Antibody Fv variants against a Cro/CI family transcriptional regulator

Target, from Enterobacterales: MKKFSLAEFVREHGQPKTAEIFGIKQSAISKALRLNRNITIIQQADGTYEGEEVRSFPHRSKSTEGHA

Starting Fv, with heavy (HC) and light (LC) chains each numbered sequentially: VH: EVQLVESGAEVKKPGASVKVSCKASGYDFTIYAYHWVRQAPGQRLEWMGWIDMVYNEIKYSQKFQDRVTITRDTSASTAYMELSSLRSEDTAIYYCARFNGPSLKTEDGERREKDIYWGQGTLVTVSS VL: QSALTQPASVSGSPGQSITISCTGTSSDIGYSDSVSWFQQHPGKAPKLMLYDVSKRRSGVSSRFSGSKSGNTASLTISGLQAEDEADYYCSSDTSSNTYVFGGGTKLTVL

Co-folded model of the target and the binder:
Amino acid sequence: MKKFSLAEFVREHGQPKTAEIFGIKQSAISKALRLNRNITIIQQADGTYEGEEVRSFPHRSKSTEGHA
Amino acid sequence: EVQLVESGAEVKKPGASVKVSCKASGYDFTIYAYHWVRQAPGQRLEWMGWIDMVYNEIKYSQKFQDRVTITRDTSASTAYMELSSLRSEDTAIYYCARFNGPSLKTEDGERREKDIYWGQGTLVTVSS
Amino acid sequence: QSALTQPASVSGSPGQSITISCTGTSSDIGYSDSVSWFQQHPGKAPKLMLYDVSKRRSGVSSRFSGSKSGNTASLTISGLQAEDEADYYCSSDTSSNTYVFGGGTKLTVL
């Protein structure tokens, strides 16, 4: 199973293609990068790609803190 | 309209190779993964391998890894499966299947419709 | 790899409910949140019915439902109809980044 940061994925494919791959607007890709959102793209065992966001703790749901 | 059209039936002798094509139309070929699955007469489905088109990564079943080669031609929107050193037990219908599209599980994206679309199957007969 | 274990056949009468089991290991069914079920009528390619254990593909009747407990997934078909007579296959991804199908179950509607 392979993992990519959103930034790595965009460096490989570009913003327009990344937006097309995930079926979202290019502006959403640009905004996520500008805000340094911690999005990881994972190749699943069946060869399909899923992106998910890792949120930081020590403070809860709305925060930029680390894990707890 | 999403379509996967496989190449026509083939008759082969033991020891030969066969290359089955799977041509995609009606959608972006380059954002999906494609699986190859065979079914001998009266038998279960048997997974042979997959190719992802985003990074061109390939995985093979352990059973077939020494004899199967999966490739693609992006300009033709076509995936290929080649099986070498054919034996009579390789007589089967060979399917290609397009698996689910990429999804982004964040506030910005929605999961694409979960769907697995199959080609019509290619009969390969191996006889002397 | 090794097939997931399904009963070779099951039968039921119109209007009844039946359940088809799919048993694997902690490396496939026990690992996976992506168990799928396929229906195959004679001479046709398989058709996706359920994915992600219990989710129905668009257009699939609510008579079809799925579940998983431990290393066993289950497909339940309620209100059996004659057109439900077919072969049914489960499938799963594995912890080794491979894919596996069950041996198939022939459903007969009597």

All structures and binding changes here are computational predictions, not measurements.

1. The HC D28N, LC D93G variant is predicted to gain considerable affinity. In CDR-H1, HC Asp28 pairs with target Lys17 but lies near the like charge of target Glu20. Neutral asparagine gives up the salt bridge and hydrogen-bonds to Glu20, plausibly relieving repulsion. The CDR-L3 glycine sheds most contact with target Ala45. Both substitutions carry forward in the new incumbent.

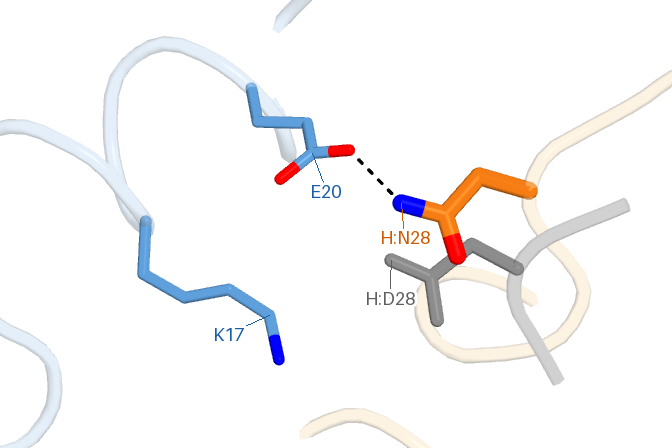
HC D28N beside target Lys17 and Glu20, with the old side chain gray, the new one orange and target residues blue. Throughout, dashed lines are the polar contacts of just the one model drawn; the text follows the consensus of the predictions, so the two can differ.

2. HC F99L with HC R112Y, both in CDR-H3, probably impairs binding severely. The leucine keeps phenylalanine's contact with target Asp46 and adds Thr48. The tyrosine loses arginine's hydrogen bond to the target Ile21 backbone and finds no steady partner, which may be the greater cost.

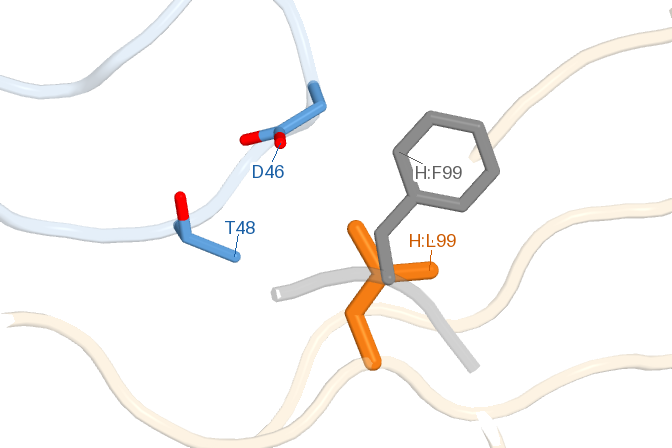
HC F99L with target Asp46 and Thr48.

3. For HC M53L, L104I and K105E, predicted binding is much lower. HC position 53 makes no steady contact either way. In CDR-H3, position 104 loses its packing against target Phe22 and Gly51, and position 105 its backbone hydrogen bonds to Gly51 and Glu53. The binder shifts, perhaps because the new glutamate is repelled by that acidic strand.

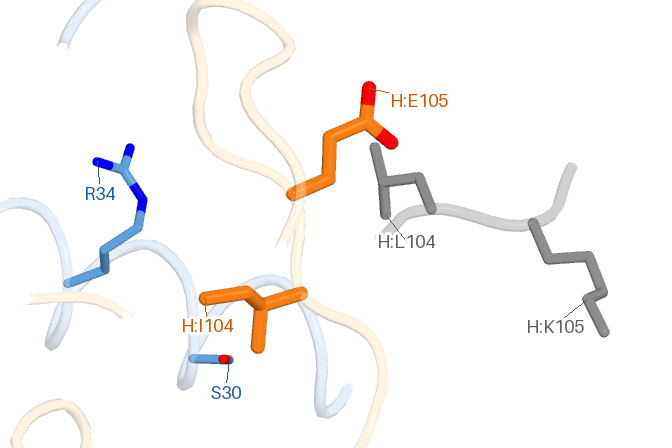
HC L104I and K105E with target Ser30 and Arg34, the old binder overlaid on the new pose.

4. The HC Y55G, HC F99W, LC Y31G variant is expected to gain affinity. In CDR-H2, glycine abandons the tyrosine's contacts with target Phe4, Phe9, Glu12 and His13, and only grazes Tyr49. HC Trp99 retains aromatic packing on target Asp46 and adds a hydrogen bond, plausibly through its indole NH. LC Tyr31 only brushes target Met1, so glycine forfeits little. Credit cannot be divided, and all three enter the incumbent.

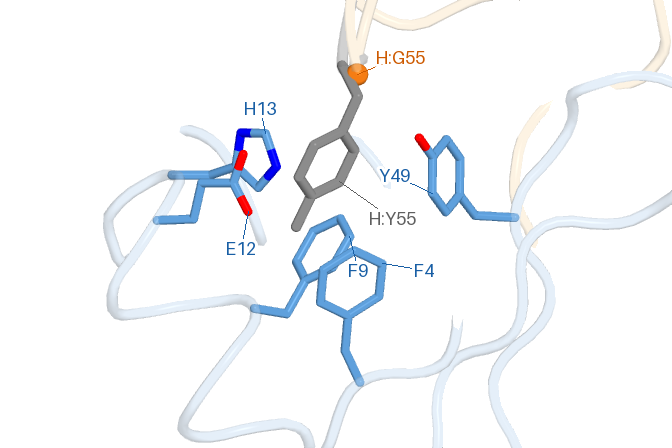
HC Y55G with target Phe4, Phe9, Glu12, His13 and Tyr49.

5. HC S103R with HC L104F probably impairs binding. The arginine preserves serine's backbone bonds and pairs with target Glu50, while phenylalanine extends leucine's packing to target Ile24 and Ile39. However, HC Lys114 loses Glu50, and HC Asn100 and Arg112 lose hydrogen bonds, suggesting that the added bulk unsettles the loop.

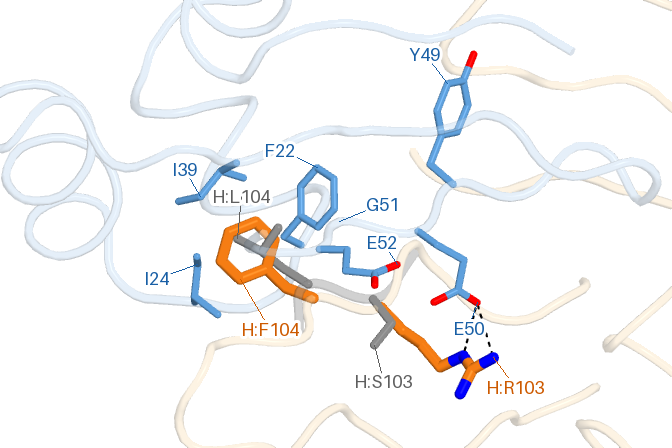
HC S103R and L104F with target Phe22, Ile24, Ile39 and Glu50.

6. For HC V54I, G55S and E107L, modelled binding is lower. The isoleucine adds target Phe9 and His13 to valine's contacts, and the serine, like glycine, touches little. In CDR-H3, leucine trades a salt bridge with target Arg55 for packing around Ile24 and Ile39. That trade may be unfavorable, and HC Trp50 also loses its hold on target Ala45 and Asp46.

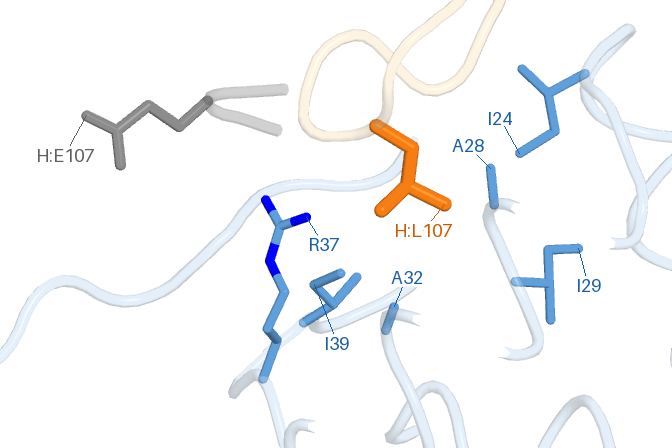
HC E107L with target Ile24, Ala28, Ile29 and Ile39, the old binder overlaid on the new pose.

7. The HC K105R, LC T94N variant is predicted to roughly keep the incumbent's affinity. Arginine retains lysine's backbone bonds to target Gly51 and Glu53 and turns its contact with Glu52 into a salt bridge. The CDR-L3 asparagine drops only a faint contact with target Ala45. Either basic residue seems to suit this acidic strand, and the incumbent stays.

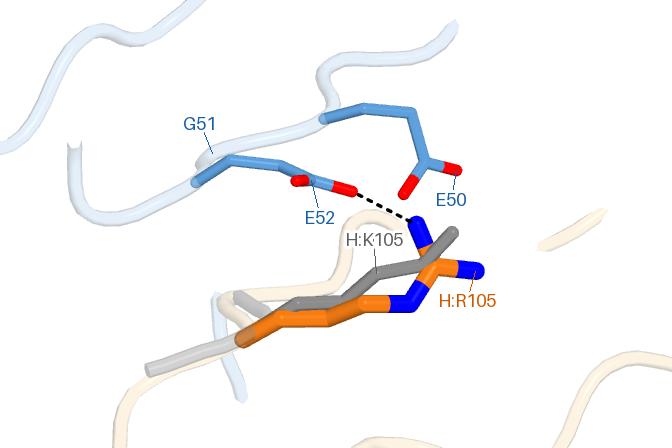
HC K105R with target Glu50, Gly51 and Glu52.

8. HC L104S with HC R112K probably impairs binding greatly. Serine is too small and polar to replace leucine against target Phe22. Lysine keeps the charge but loses arginine's hydrogen bonds to the backbone of target Glu20 and Ile21, suggesting that the guanidinium's reach and shape matter.

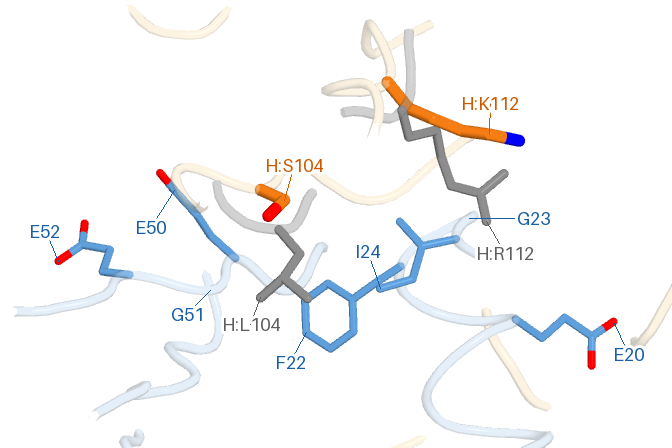
HC L104S and R112K with target Glu20, Phe22 and Gly51.

9. For HC I31L, P102R and R112Y, computed binding is lower. In CDR-H1, the leucine exchanges target Ile21 for Lys17. In CDR-H3, HC Pro102 nestles among target Ile21, Phe22 and Tyr49, a largely nonpolar patch where arginine keeps only Phe22 and reaches to Gly23. Tyrosine again removes the hydrogen bonds of HC Arg112.

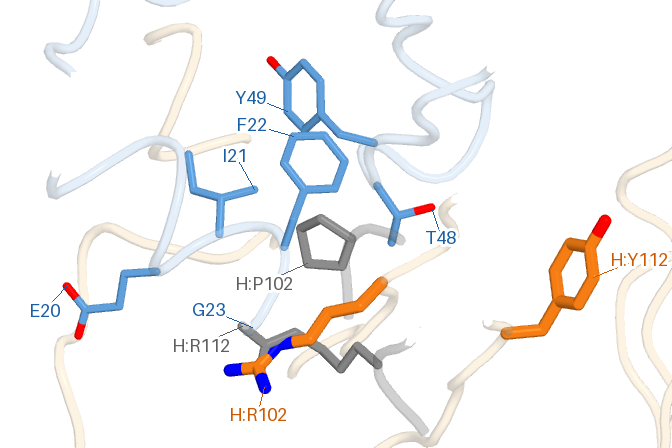
HC P102R and R112Y with target Glu20, Ile21, Phe22 and Tyr49.

10. The HC T30D, G55W variant is expected to lose much affinity. Aspartate, like threonine, only skims target Lys17. Tryptophan covers target Phe4, Phe9, Glu12 and His13 and hydrogen-bonds to Tyr49, but HC Trp50 loses target Ala45 and Asp46. Filling this space may pull CDR-H2 from a more valuable position.

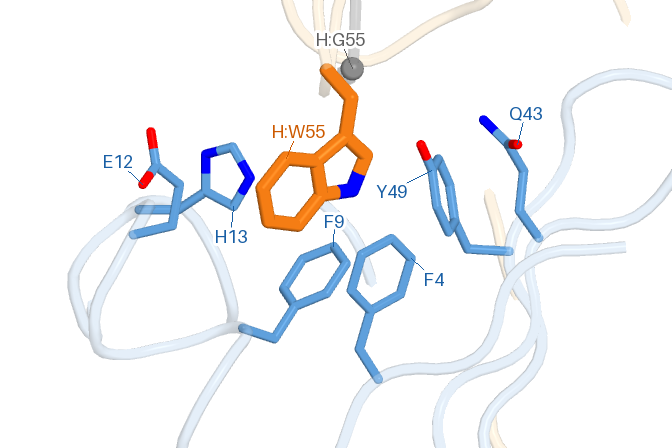
HC G55W with target Phe4, Phe9, Glu12, His13 and Tyr49.

11. HC W50N with HC K105Y probably weakens binding sharply. In CDR-H2, the tryptophan lies across target Ala45, Asp46 and Gly47 and hydrogen-bonds to the Ala45 backbone, while the smaller asparagine scarcely reaches this loop. The tyrosine packs against target Glu50 but loses the backbone bond to Glu53. Either loss could matter.

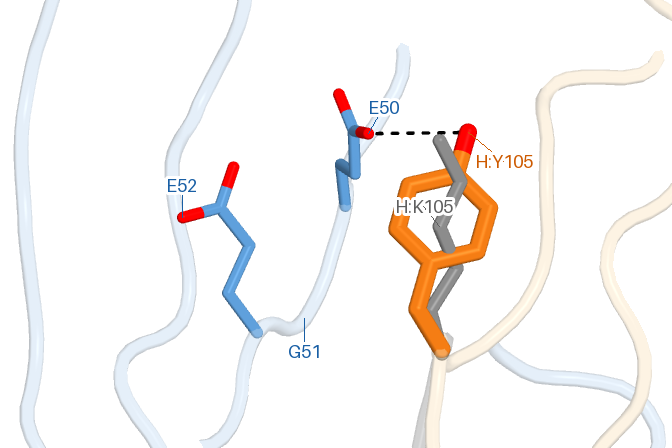
HC K105Y with target Glu50, Gly51 and Glu52.

12. For HC E57N, HC S103G and LC D28N, predicted binding is far lower. The CDR-H2 asparagine breaks the salt bridge to target Lys2. Glycine keeps serine's backbone bond to target Gly51 but not to Tyr49, perhaps through added flexibility. LC position 28 has no steady contact before or after.

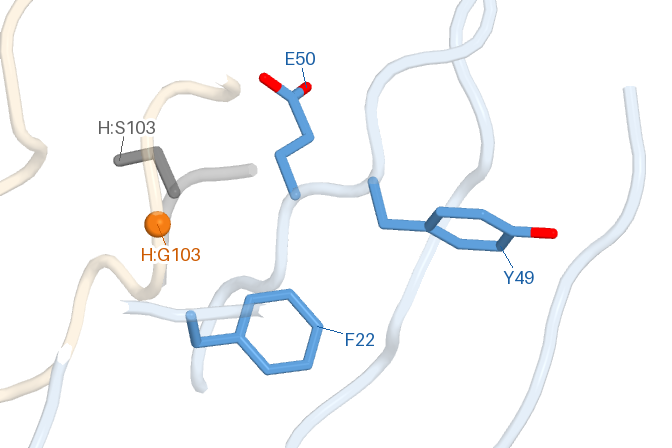
HC S103G with target Phe22, Tyr49 and Glu50.

13. The LC N97Y, Y99R variant is predicted to lose affinity. In CDR-L3, the new tyrosine turns faint contacts into packing on target Met1, Gln44 and Ala45, with a hydrogen bond to the Met1 backbone. Arginine gives up the ring contact with target Asp46 without forming a salt bridge, and HC Trp99 loses its bond there. Asp46 appears to prefer aromatic neighbors.

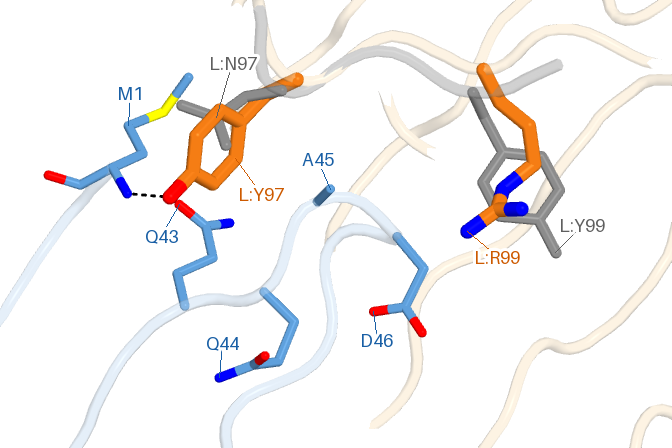
LC N97Y and Y99R with target Met1, Gln44, Ala45 and Asp46.

14. HC H35Y with HC S103A probably impairs binding substantially. The CDR-H1 tyrosine keeps histidine's hydrogen bond to the target Asp46 backbone but not its packing, and HC Ala33 and Trp50 lose contacts nearby, possibly through crowding. With alanine, the backbone bonds to target Tyr49 and Gly51 both disappear.

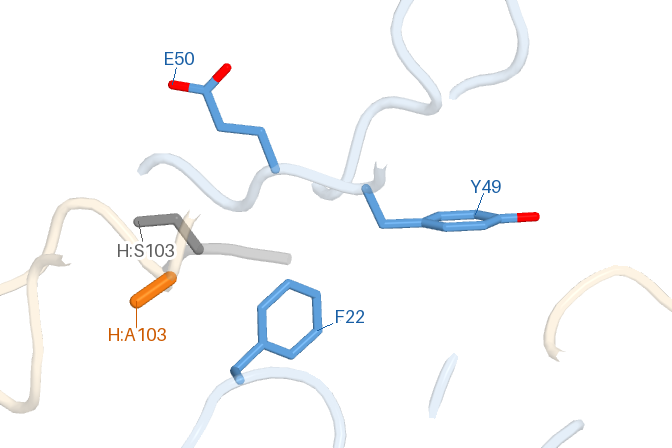
HC S103A with target Phe22, Tyr49 and Glu50.

15. For HC D52R, E57N and S103G, modelled binding is much lower. The CDR-H2 arginine keeps aspartate's hydrogen bonds to target Gln43 and Tyr49 and packs more widely, and this time glycine retains both backbone bonds. The salt bridge to target Lys2 is lost again, and replacing two acids near that lysine may spoil the charge match.

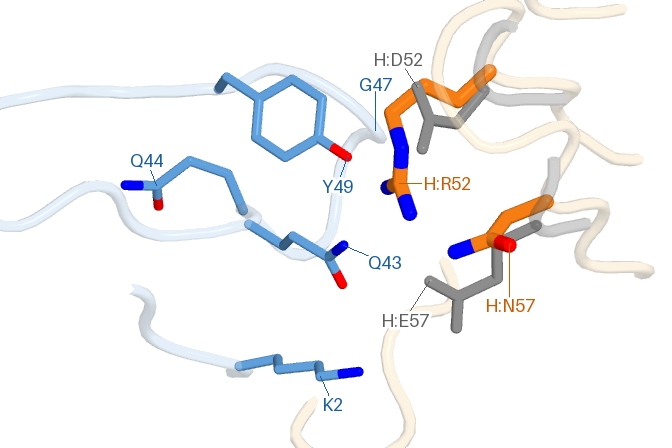
HC D52R and E57N with target Lys2, Gln43, Gly47 and Tyr49.

16. The HC G55Y, LC G93D variant is expected to lose considerable affinity. Both starting residues return, restoring the tyrosine's contacts around target Phe9 and His13 and the aspartate's with Ala45. HC Asp52 and Asn100 lose hydrogen bonds to target Gln43 and Thr48, respectively. At least one of the two glycines evidently helps, perhaps by letting the Fv seat better.

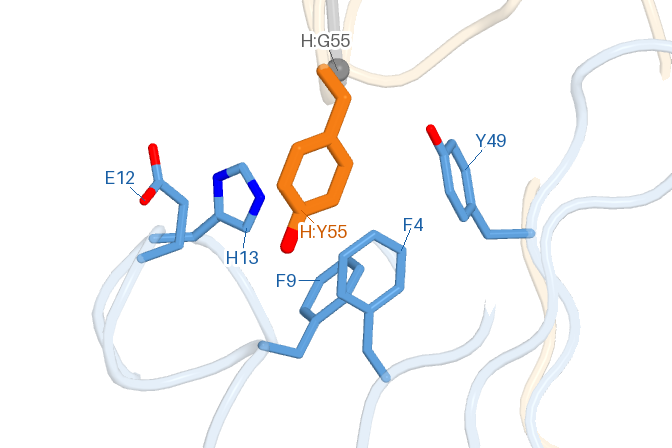
HC G55Y with target Phe4, Phe9, Glu12, His13 and Tyr49.

17. HC I31L, HC G101F and LC T98F probably impair binding severely. The leucine keeps isoleucine's contacts with target Glu20 and Ile21, and the CDR-L3 phenylalanine, like threonine, merely brushes Ala45. HC Phe101 packs on target Thr48, but neighboring HC Asn100 loses its backbone bond to it and HC Trp50 loses packing, suggesting a poor fit for the ring.

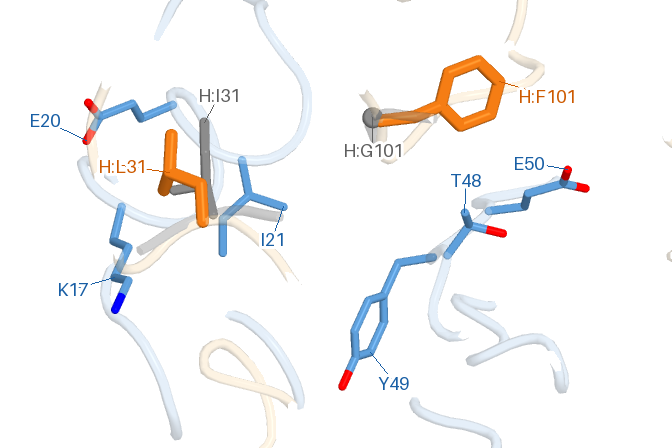
HC I31L and G101F with target Glu20, Ile21 and Thr48.

The best design is variant 4, which carries HC D28N, Y55G and F99W with LC Y31G and D93G. It is predicted to bind far better than the starting Fv, with a confidently modelled interface.

Final design: VH: EVQLVESGAEVKKPGASVKVSCKASGYNFTIYAYHWVRQAPGQRLEWMGWIDMVGNEIKYSQKFQDRVTITRDTSASTAYMELSSLRSEDTAIYYCARWNGPSLKTEDGERREKDIYWGQGTLVTVSS VL: QSALTQPASVSGSPGQSITISCTGTSSDIGGSDSVSWFQQHPGKAPKLMLYDVSKRRSGVSSRFSGSKSGNTASLTISGLQAEDEADYYCSSGTSSNTYVFGGGTKLTVL

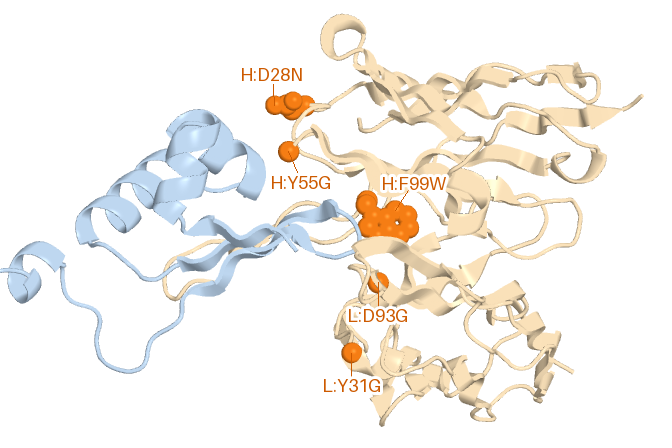
The final complex, with the target pale blue, the binder pale orange and side chains that differ from the start as orange spheres.

Although no variant isolates a single substitution, the predictions favor a consistent arrangement. The target's Ala45–Gly47 loop suits rings that pack and hydrogen-bond, supplied by HC His35, Trp50 and Trp99, with further packing from LC Tyr99. The following strand suits backbone pairing with CDR-H3, supported by serine at HC 103 and lysine or arginine at HC 105. Target Ile21 and Phe22 favor compact nonpolar partners, HC Pro102 and Leu104, while HC Arg112 bonds to the nearby backbone.

At the edges, the predictions favor neutral HC Asn28 beside target Glu20, and acids at HC 57, 107 and 108 facing target Lys2, Arg55 and Arg37. They favor glycine at HC 55 and LC 93, and disfavor added bulk at HC 55, 101, 103 and 104, where extra contacts repeatedly come with losses elsewhere.